Mutating a minibinder against a Luteibacter DUF4189 protein

The target is a DUF4189 domain-containing protein from Luteibacter, or possibly one domain of it.

Target sequence: MLASIGIAALITASCAWAQCATGVNTGGGNCVPPDASGMPGYQPAQGNVPPTPAPVWRDTWGAIVIDSATGGAGTVTDRDTKSDAIRDATRDCESHGATGCKVEMTYYNQCAAVAWGVGGHGIARGPDKAKAEDDAMLSCNESASQCKVVYSGCSLARRVQ

Starting binder sequence: MKKMKYSLKELEKFFKKTIKRNGEGGKRQFAAQFESKEELKEFAKYMPKDKKELKEVEKYVKN

Computed backbone of the complex, before any changes:
């Protein structure tokens, strides 16, 4: 028995809200005319609206795994847990035959980058790609030369409903 | 403590950028820049006009 179905005299959602079946209409949502309240604190005062729950956000994780001996690497983003990110990035690194894959970084709700040069590499995380790349280059240049960014990516919180 | 990765001015800049995203996603992104809730609380002392928003951000800090 789904109490939510009972609440969902639901049909009303199909009028103005059903066109936004997949998301919150907050101006960037591209659905029914904007509901300025589509954020946390969504007003349940409507009672009669079928379960169009407030947006749910989840943290996402990324990981960077490197085999320093071969230069092989594995990276993933948008994983639900740190452990999943590590596992999947390690598998990605190993998928190219590398056997010395080691986790270099895990991060959540932000960006990360790797810079590679002669004699070493640098790795960093930050609020956006540009900052992560800059910091990775700084890290790389502390011990290596001819550094270049070879990877940058982001794992940002995502809306799951 | 001496470990804030970013200066107070840099953190203010990041905060202002993430506010443009509106909503919870931006708060979660900003929270990730802090190693602990204590770091965020320290930063919040310098942002009195934004204390309510920074209180909301605090709950997303994981480190």
């Amino acid at each position: 028995m789904l109490a939510s179905i009972g609440i969902a005299a639901l049909i009303t959602a199909s009028c103005a809200w059903a066109q936004c079946a997949t998301g919150v209409n907050t101006g960037g949502g591209n659905c029914v005319p904007p509901d300025a309240s589509g954020m946390p604190g969504y007003q349940p005062a409507q009672g009669n609206v079928p379960p169009t729950p407030a947006p749910v956000w989840r943290d996402t994780w990324g990981a960077i795994v490197i085999d320093s001996a071969t230069g092989g690497a594995g990276t993933v983003t948008d994983r639900d847990t740190k452990s999943d990110a590590i596992r999947d990035a390690t598998r990605d690194c190993e998928s190219h035959g590398a056997t010395g894959c080691k986790v270099e970084m895990t991060y959540y709700n932000q960006c990360a980058a790797v810079a590679w040069g002669v004699g070493g590499h640098g790795i960093a995380r930050g609020p956006d790609k540009a900052k992560a790349e800059d910091d990775a280059m700084l890290s790389c240049n502390e011990s290596a030369s001819q550094c270049k960014v070879v990877y940058s990516g982001c794992s940002l919180a995502r809306r799951v409903q | 403590m001496k470990k804030m990765k970013y200066s107070l001015k840099e953190l203010e800049k990041f905060f202002k950028k993430t506010i443009k995203r509106n909503g919870e996603g931006g708060k979660r992104q900003f929270a990730a820049q802090f190693e602990s809730k204590e770091e965020l609380k320290e930063f919040a002392k310098y942002m009195p006009k934004d204390k309510k928003e920074l209180k909301e951000v605090e709950k997303y800090v994981k480190n």

All structures and changes in binding described here are computed predictions, and none has been checked by experiment.

1. Q: What does Q33R/E35Q do to the starting binder? A: Predicted affinity decreases sharply, so the starting design remains the running best. Binder Gln33, in helix 2, lies against target Pro127, while binder Glu35, in a loop, only grazes target Arg125. The mutant cannot be placed reliably on the target. A long, positive arginine may fit poorly at position 33, but the two mutations are not tested separately.

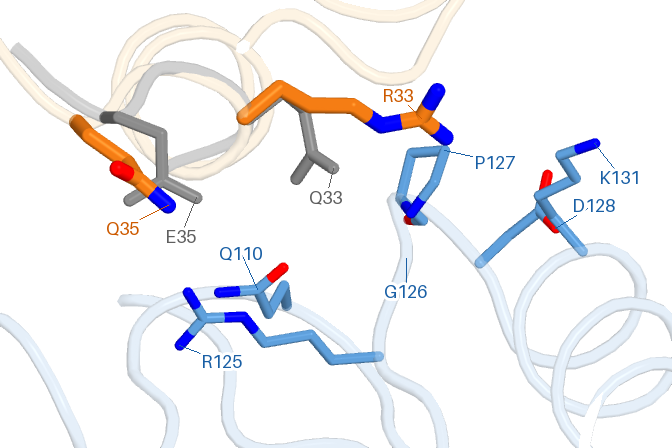
Q33R/E35Q overlaid on the earlier pose near target Arg125, Pro127 and Asp128, with old side chains gray, new ones orange and target residues blue. Only one of the repeated predictions is pictured each time, with dashes for its possible hydrogen bonds; the text counts only contacts that most of the models share.

2. Q: How does F14L/A32E fare? A: It is strongly disfavored by the calculation and is dropped. Binder Phe14, in helix 1, rests on target Pro127 and Lys131, and binder Ala32, in helix 2, nestles against target Tyr108, Asn109 and Gln110. No dependable binding arrangement emerges for the mutant. Leucine removes an aromatic face and glutamate brings bulk and charge to a close contact, so either could be responsible.

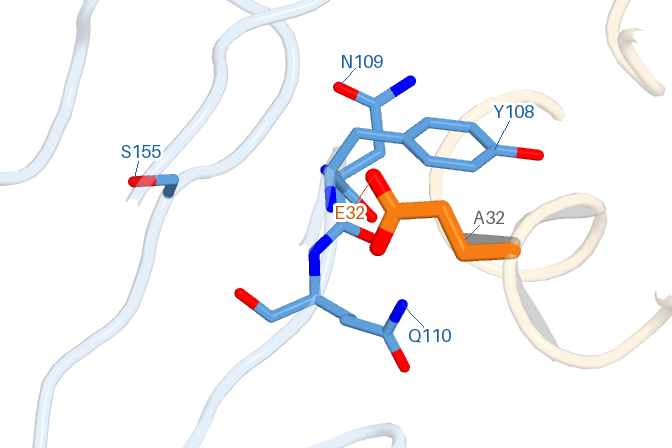
A32E overlaid on the earlier pose beside target Tyr108, Asn109 and Gln110.

3. Q: What follows from K5Q/E35Q, both in binder loops? A: The pair is predicted to be neutral and is not kept. Binder Lys5 hydrogen-bonds to the backbone of target Arg125, whereas Gln5 has no lasting contact. Binder Gln35 brushes that arginine just as Glu35 does, and the backbone of binder Ala32 gains a hydrogen bond to it, perhaps compensating. Since E35Q is tolerated here, Q33R is the likelier cause of the loss in candidate 1.

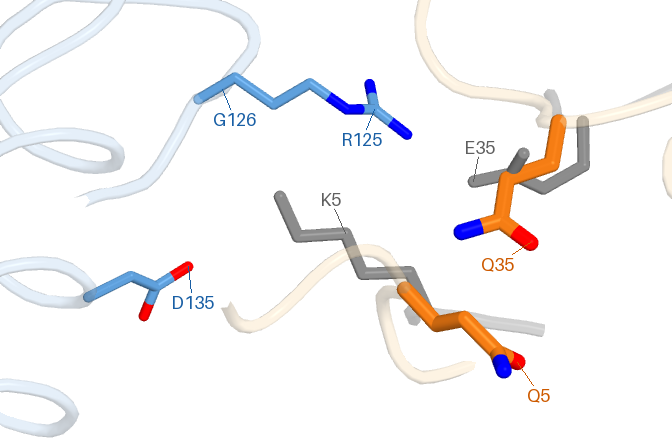
K5Q/E35Q with target Arg125, Gly126 and Asp135.

4. Q: What is the effect of G25P/Y60F? A: It is expected to help, and this candidate becomes the running best. In binder helix 2, Gly25 only skims target Trp57 and Ala157, but Pro25 settles against Trp57. Binder Phe60, in helix 4, touches target Tyr108 as lightly as Tyr60 does. Elsewhere, binder Ala32 gains a backbone hydrogen bond to target Arg125, and binder Gln29 leaves target Leu156. Proline's rigid, nonpolar ring plausibly suits the tryptophan, although a contribution from Y60F cannot be excluded.

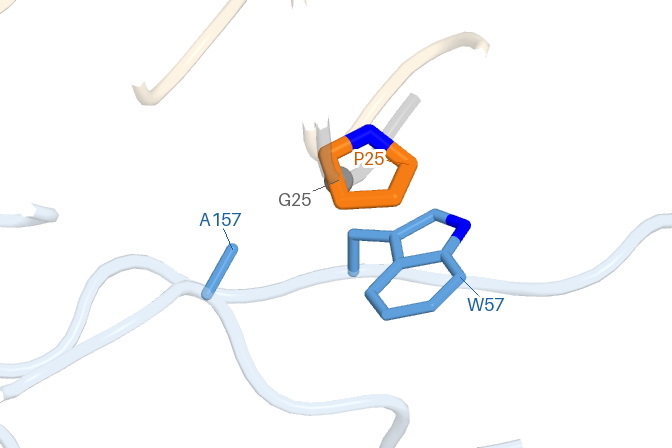
G25P beside target Trp57 and Ala157.

5. Q: How does Y6T, in the binder's N-terminal loop, compare with the running best? A: It is predicted to be deleterious and is discarded. Binder Tyr6 lies along target Lys131 and hydrogen-bonds to the backbone of target Arg125, while Thr6 does neither. Binder Phe14 also loses its contact with target Lys131, and binder Lys62 no longer presses against target Asp59. Threonine keeps a hydroxyl but probably lacks the reach and broad face of tyrosine.

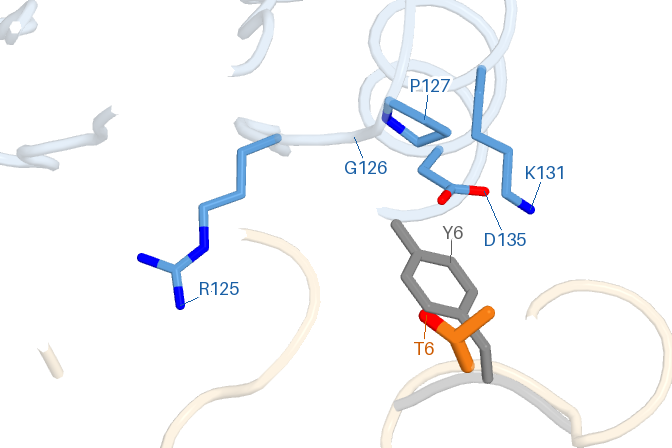
Y6T with target Arg125, Pro127 and Lys131.

6. Q: What happens with T18Y, in binder helix 1? A: Predicted affinity increases, and the mutation is carried forward. Binder Thr18 makes no consistent contact with the target. Tyr18 extends to a target loop, laying its ring against Pro127 and hydrogen-bonding to Asp128, and binder Gln29 regains target Leu156. Aromatic rings often pair well with proline, so the gain likely comes from recruiting an unused position into the interface.

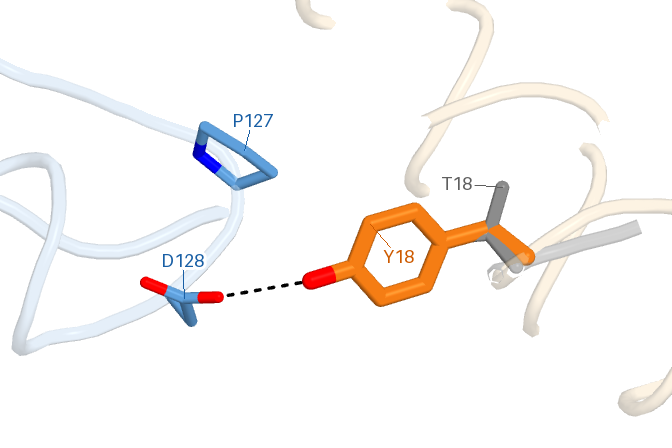
T18Y beside target Pro127 and Asp128.

7. Q: What does the calculation make of E24F/A32F, both in binder helix 2? A: The pair is predicted to destabilize the complex severely, and the running best stands. Binder Glu24 leans on target Trp57, and binder Ala32 sits close to target Tyr108, Asn109 and Gln110. With both phenylalanines, the model finds no trustworthy pose. A large ring may not fit in the space that alanine occupies, though the effect of E24F alone is unknown.

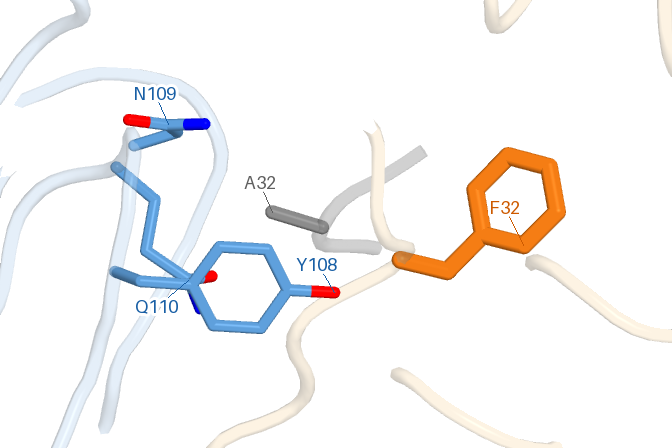
A32F overlaid on the earlier pose beside target Tyr108, Asn109 and Gln110.

8. Q: How does Q33M fare? A: It is expected to hurt and is left behind. In the running best, binder Gln33 both contacts target Pro127 and hydrogen-bonds to target Gln110. Met33 keeps only the proline contact, and binder Lys5 loses its hydrogen bond to the backbone of target Arg125. Methionine is similar in size to glutamine, which suggests that the polar amide is what matters.

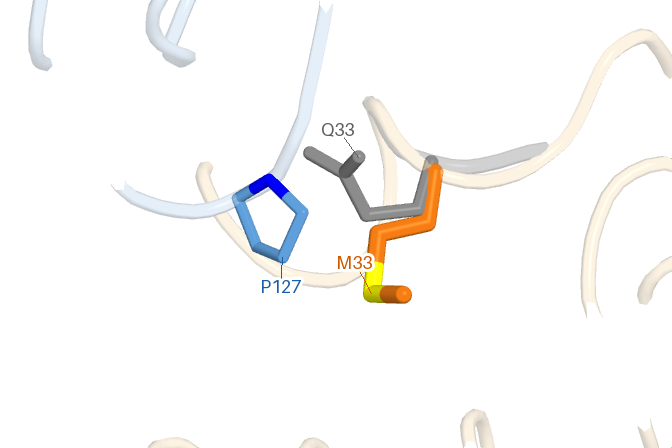
Q33M near target Pro127, with the old binder overlaid on the new pose.

9. Q: What comes of E10D/P25G? A: The calculation disfavors it, so neither mutation is kept. Binder Glu10, in helix 1, forms a salt bridge with target Lys131. Asp10 has the same charge but is one carbon shorter and loses the bridge. Restoring binder Gly25 reduces the contact with target Trp57 to a light touch there and at Ala157. Both losses could contribute, and their shares cannot be separated.

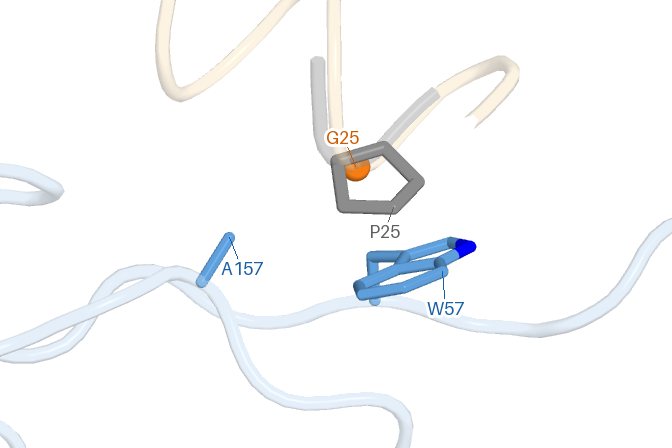
P25G beside target Trp57 and Ala157.

10. Q: What does F60V/K62E do near the binder's C-terminus? A: Predicted affinity decreases greatly, and the candidate is dropped. Binder Lys62 forms a salt bridge with target Asp59, lies against target Trp61 and Tyr108, and hydrogen-bonds to Tyr108 through its backbone. Glu62 keeps only the Tyr108 interactions. Binder Val60 also gives up the faint contact of Phe60 with that tyrosine. Reversing the charge near an aspartate seems the larger problem, but it is not tested alone.

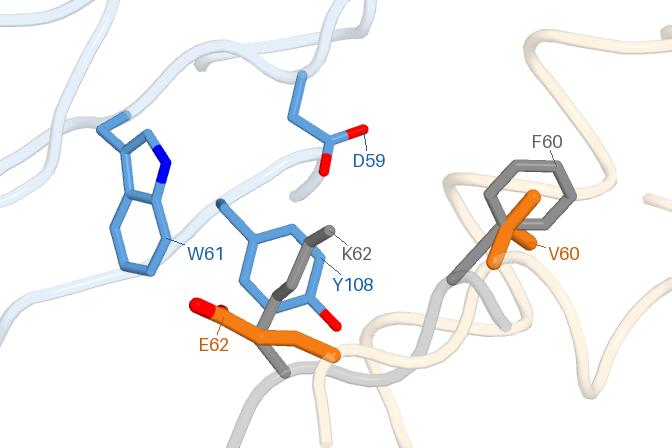
F60V/K62E with target Asp59, Trp61 and Tyr108.

11. Q: What is the outcome of A32I? A: It is predicted to be highly deleterious and is not retained. Binder Ala32 fits against target Tyr108, Asn109 and Gln110, but with Ile32 no reliable complex is modelled. This single mutation shows that position 32 can account for such a loss by itself. Together with the glutamate and phenylalanine candidates, it suggests that the site has too little room for a large side chain, whatever its polarity.

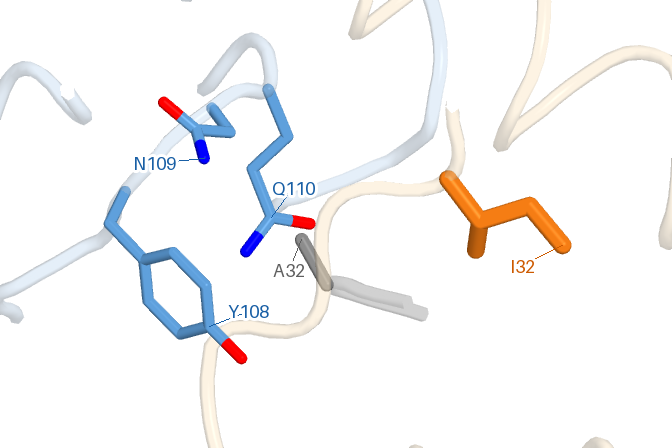
A32I overlaid on the earlier pose beside target Tyr108, Asn109 and Gln110.

12. Q: How does R28Y/K62L compare with the running best? A: It is expected to hurt badly and is set aside. Binder Arg28, in helix 2, contacts target Trp57, Asn109 and Ala157, while binder Lys62 contacts target Trp61 and Tyr108. Both form salt bridges with target Asp59. The mutant's position on the target is too uncertain to describe. Removing both positive partners of the aspartate is a plausible cause, though the altered shapes may also matter.

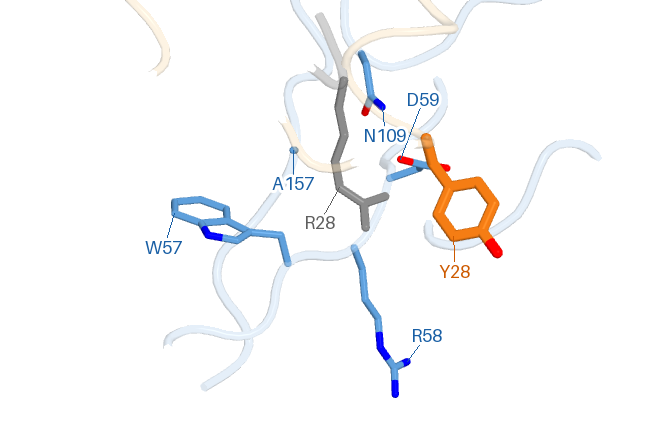
R28Y overlaid on the earlier pose near target Trp57, Asp59, Asn109 and Ala157.

13. Q: What follows from Y6V/Q33M? A: The calculation strongly disfavors the pair, and the running best is unchanged. Binder Val6 loses the contact of Tyr6 with target Lys131. Binder Met33 again keeps target Pro127 but not the hydrogen bond to target Gln110. The backbone of binder Ala32 picks up a bond to Gln110, while binder Lys5 loses its bond to target Arg125. The predicted loss exceeds that of Q33M alone, implying an added cost from valine.

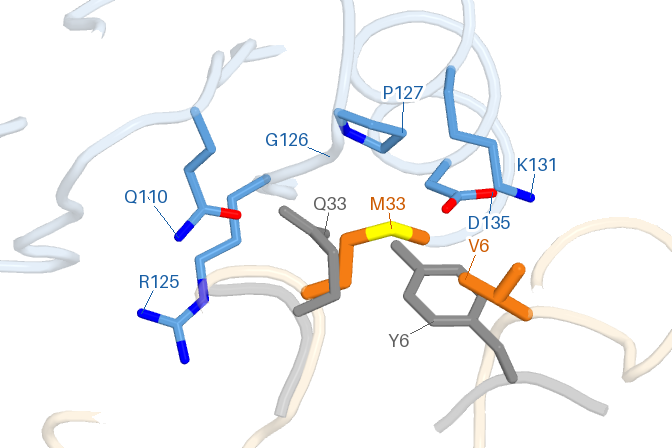
Y6V/Q33M with target Gln110, Arg125, Pro127 and Lys131.

14. Q: What is the effect of I19V/A32S? A: It is predicted to stabilize the complex and becomes the running best. Binder position 19, in helix 1, has no persistent target contact as either isoleucine or valine. Binder Ser32 preserves alanine's contacts with target Tyr108, Asn109 and Gln110. It adds hydrogen bonds to the backbones of Tyr108 and Asn109, and its own backbone bonds to Gln110. Serine seems small enough to fit while offering a useful hydroxyl, although I19V may contribute indirectly.

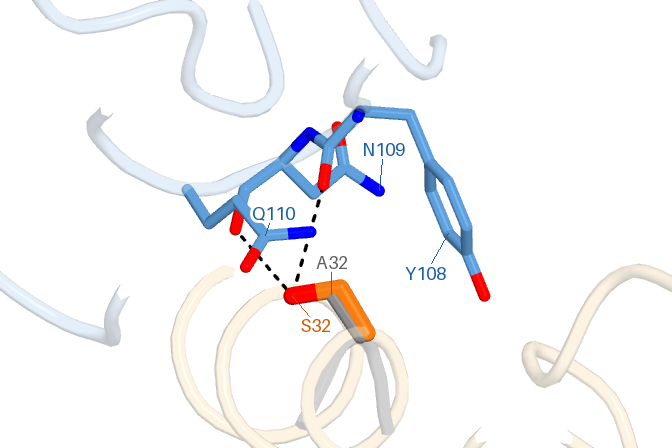
A32S beside target Tyr108, Asn109 and Gln110.

15. Q: How does Y6I/P25A fare? A: Predicted affinity decreases steeply, and both mutations are discarded. Binder Ile6 touches target Pro127 instead of target Lys131, while binder Ala25 still meets target Trp57. Binder Lys5 loses its hydrogen bond to target Arg125, and the backbone of binder Ser32 gains one. The contact changes point toward the loss of Tyr6, but losing proline's rigidity could matter too.

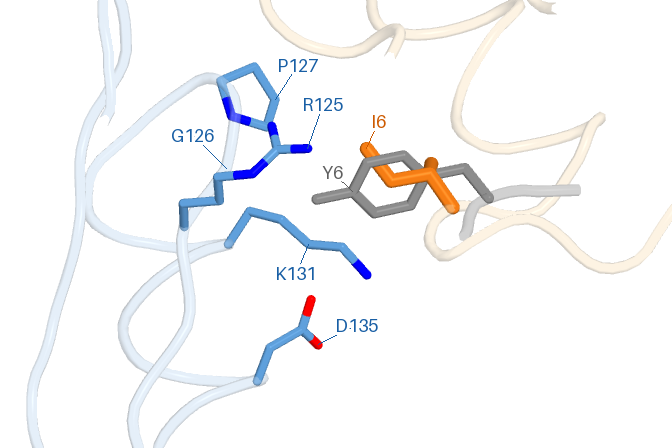
Y6I with target Arg125, Pro127 and Lys131.

16. Q: What happens with Y18F/N22G? A: It is predicted to be neutral, so the running best stays. Binder Phe18 lies against target Pro127 and Asp128 but cannot make tyrosine's hydrogen bond to the aspartate. Binder loop position 22 has no stable target contact before or after, and binder Tyr6 gains a contact with target Pro127. The ring at position 18 therefore appears more important than its hydroxyl, unless the other changes mask a loss.

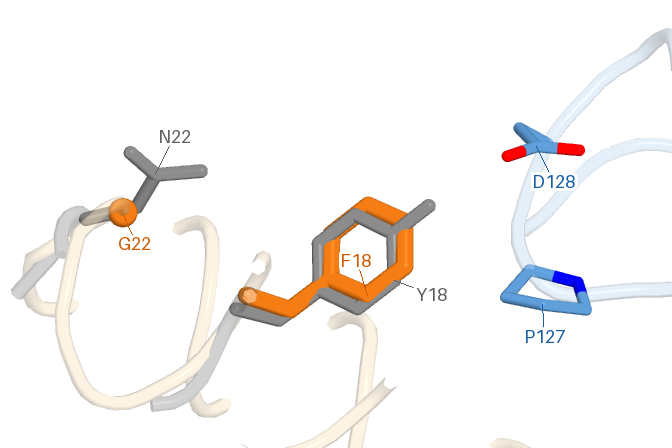
Y18F/N22G with target Pro127 and Asp128.

17. Q: What does Y6F/Q33F do? A: It is predicted to destabilize the complex greatly and is not adopted. Binder Tyr6 contacts target Lys131, and binder Gln33 hydrogen-bonds to target Gln110 while lying over Gly126 and Pro127. Neither phenylalanine holds a target contact, and the binder shifts position. Binder Lys5, Lys17 and Gln29 lose their links to target Arg125, Asp128 and Leu156, respectively. A bulky ring at position 33 may displace the binder, so the value of the Tyr6 hydroxyl remains unresolved.

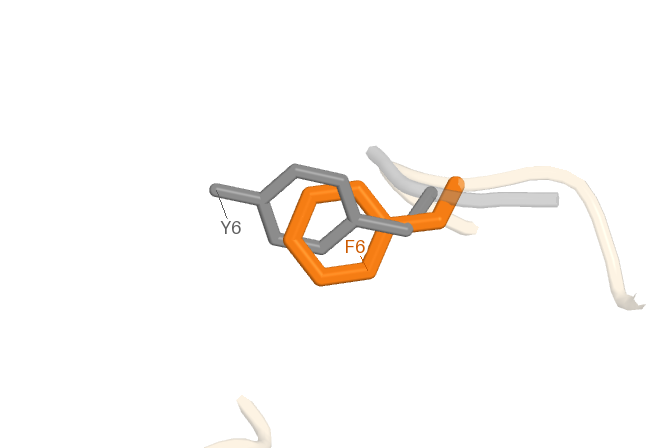
Y6F with the old binder overlaid on the new pose and no target residue close enough to be drawn.

18. Q: What comes of Y6E? A: It is expected to hurt and is not kept. A glutamate could in principle pair with target Lys131, but binder Glu6 forms no lasting target contact where Tyr6 rests against that lysine. Binder Lys5 also moves away from target Arg125, losing both a hydrogen bond and a close approach of like charges. Negative charge apparently cannot substitute for tyrosine's shape here.

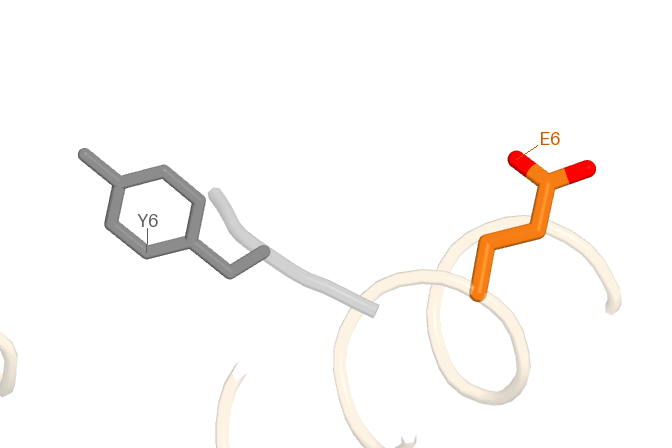
Y6E with the old binder overlaid on the new pose and no target residue near enough to be shown.

The best design overall is candidate 14, carrying T18Y/I19V/G25P/A32S/Y60F. Its predicted affinity is far higher than that of the starting binder, and its interface is modelled with confidence.

Final binder sequence: MKKMKYSLKELEKFFKKYVKRNGEPGKRQFASQFESKEELKEFAKYMPKDKKELKEVEKFVKN

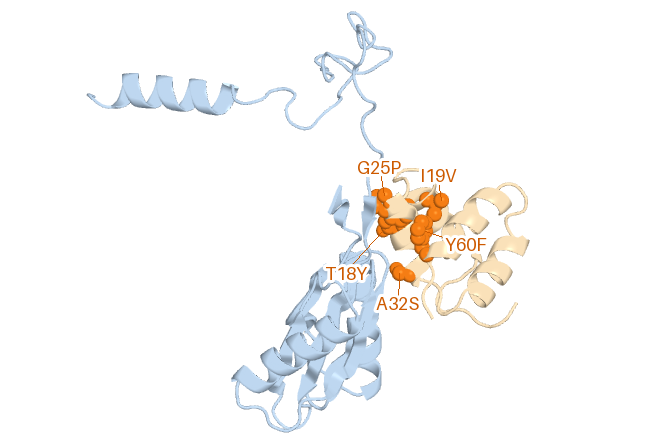
The whole final complex, with the target pale blue, the binder pale orange and the side chains that differ from the start as orange spheres.

Against target Tyr108, Asn109 and Gln110, the predictions favor a small residue at binder position 32, with serine supplying hydrogen bonds, and a glutamine beside it at 33. Around target Pro127, Asp128 and Lys131, they favor tyrosine at binder position 6 and an aromatic ring at 18, supported by Phe14 and by salt bridges from binder Glu10 and Lys17. Around target Trp57 and Asp59, they favor proline at binder position 25 and long, positive side chains at 28 and 62. The evidence for positions 10, 14, 25, 28 and 62 comes only from paired mutations, and Lys17 is never varied.

The calculations argue against bulk at binder position 32, replacing the amide at 33, exchanging Tyr6 for a smaller or acidic residue, and stripping away the positive charges that face target Asp59.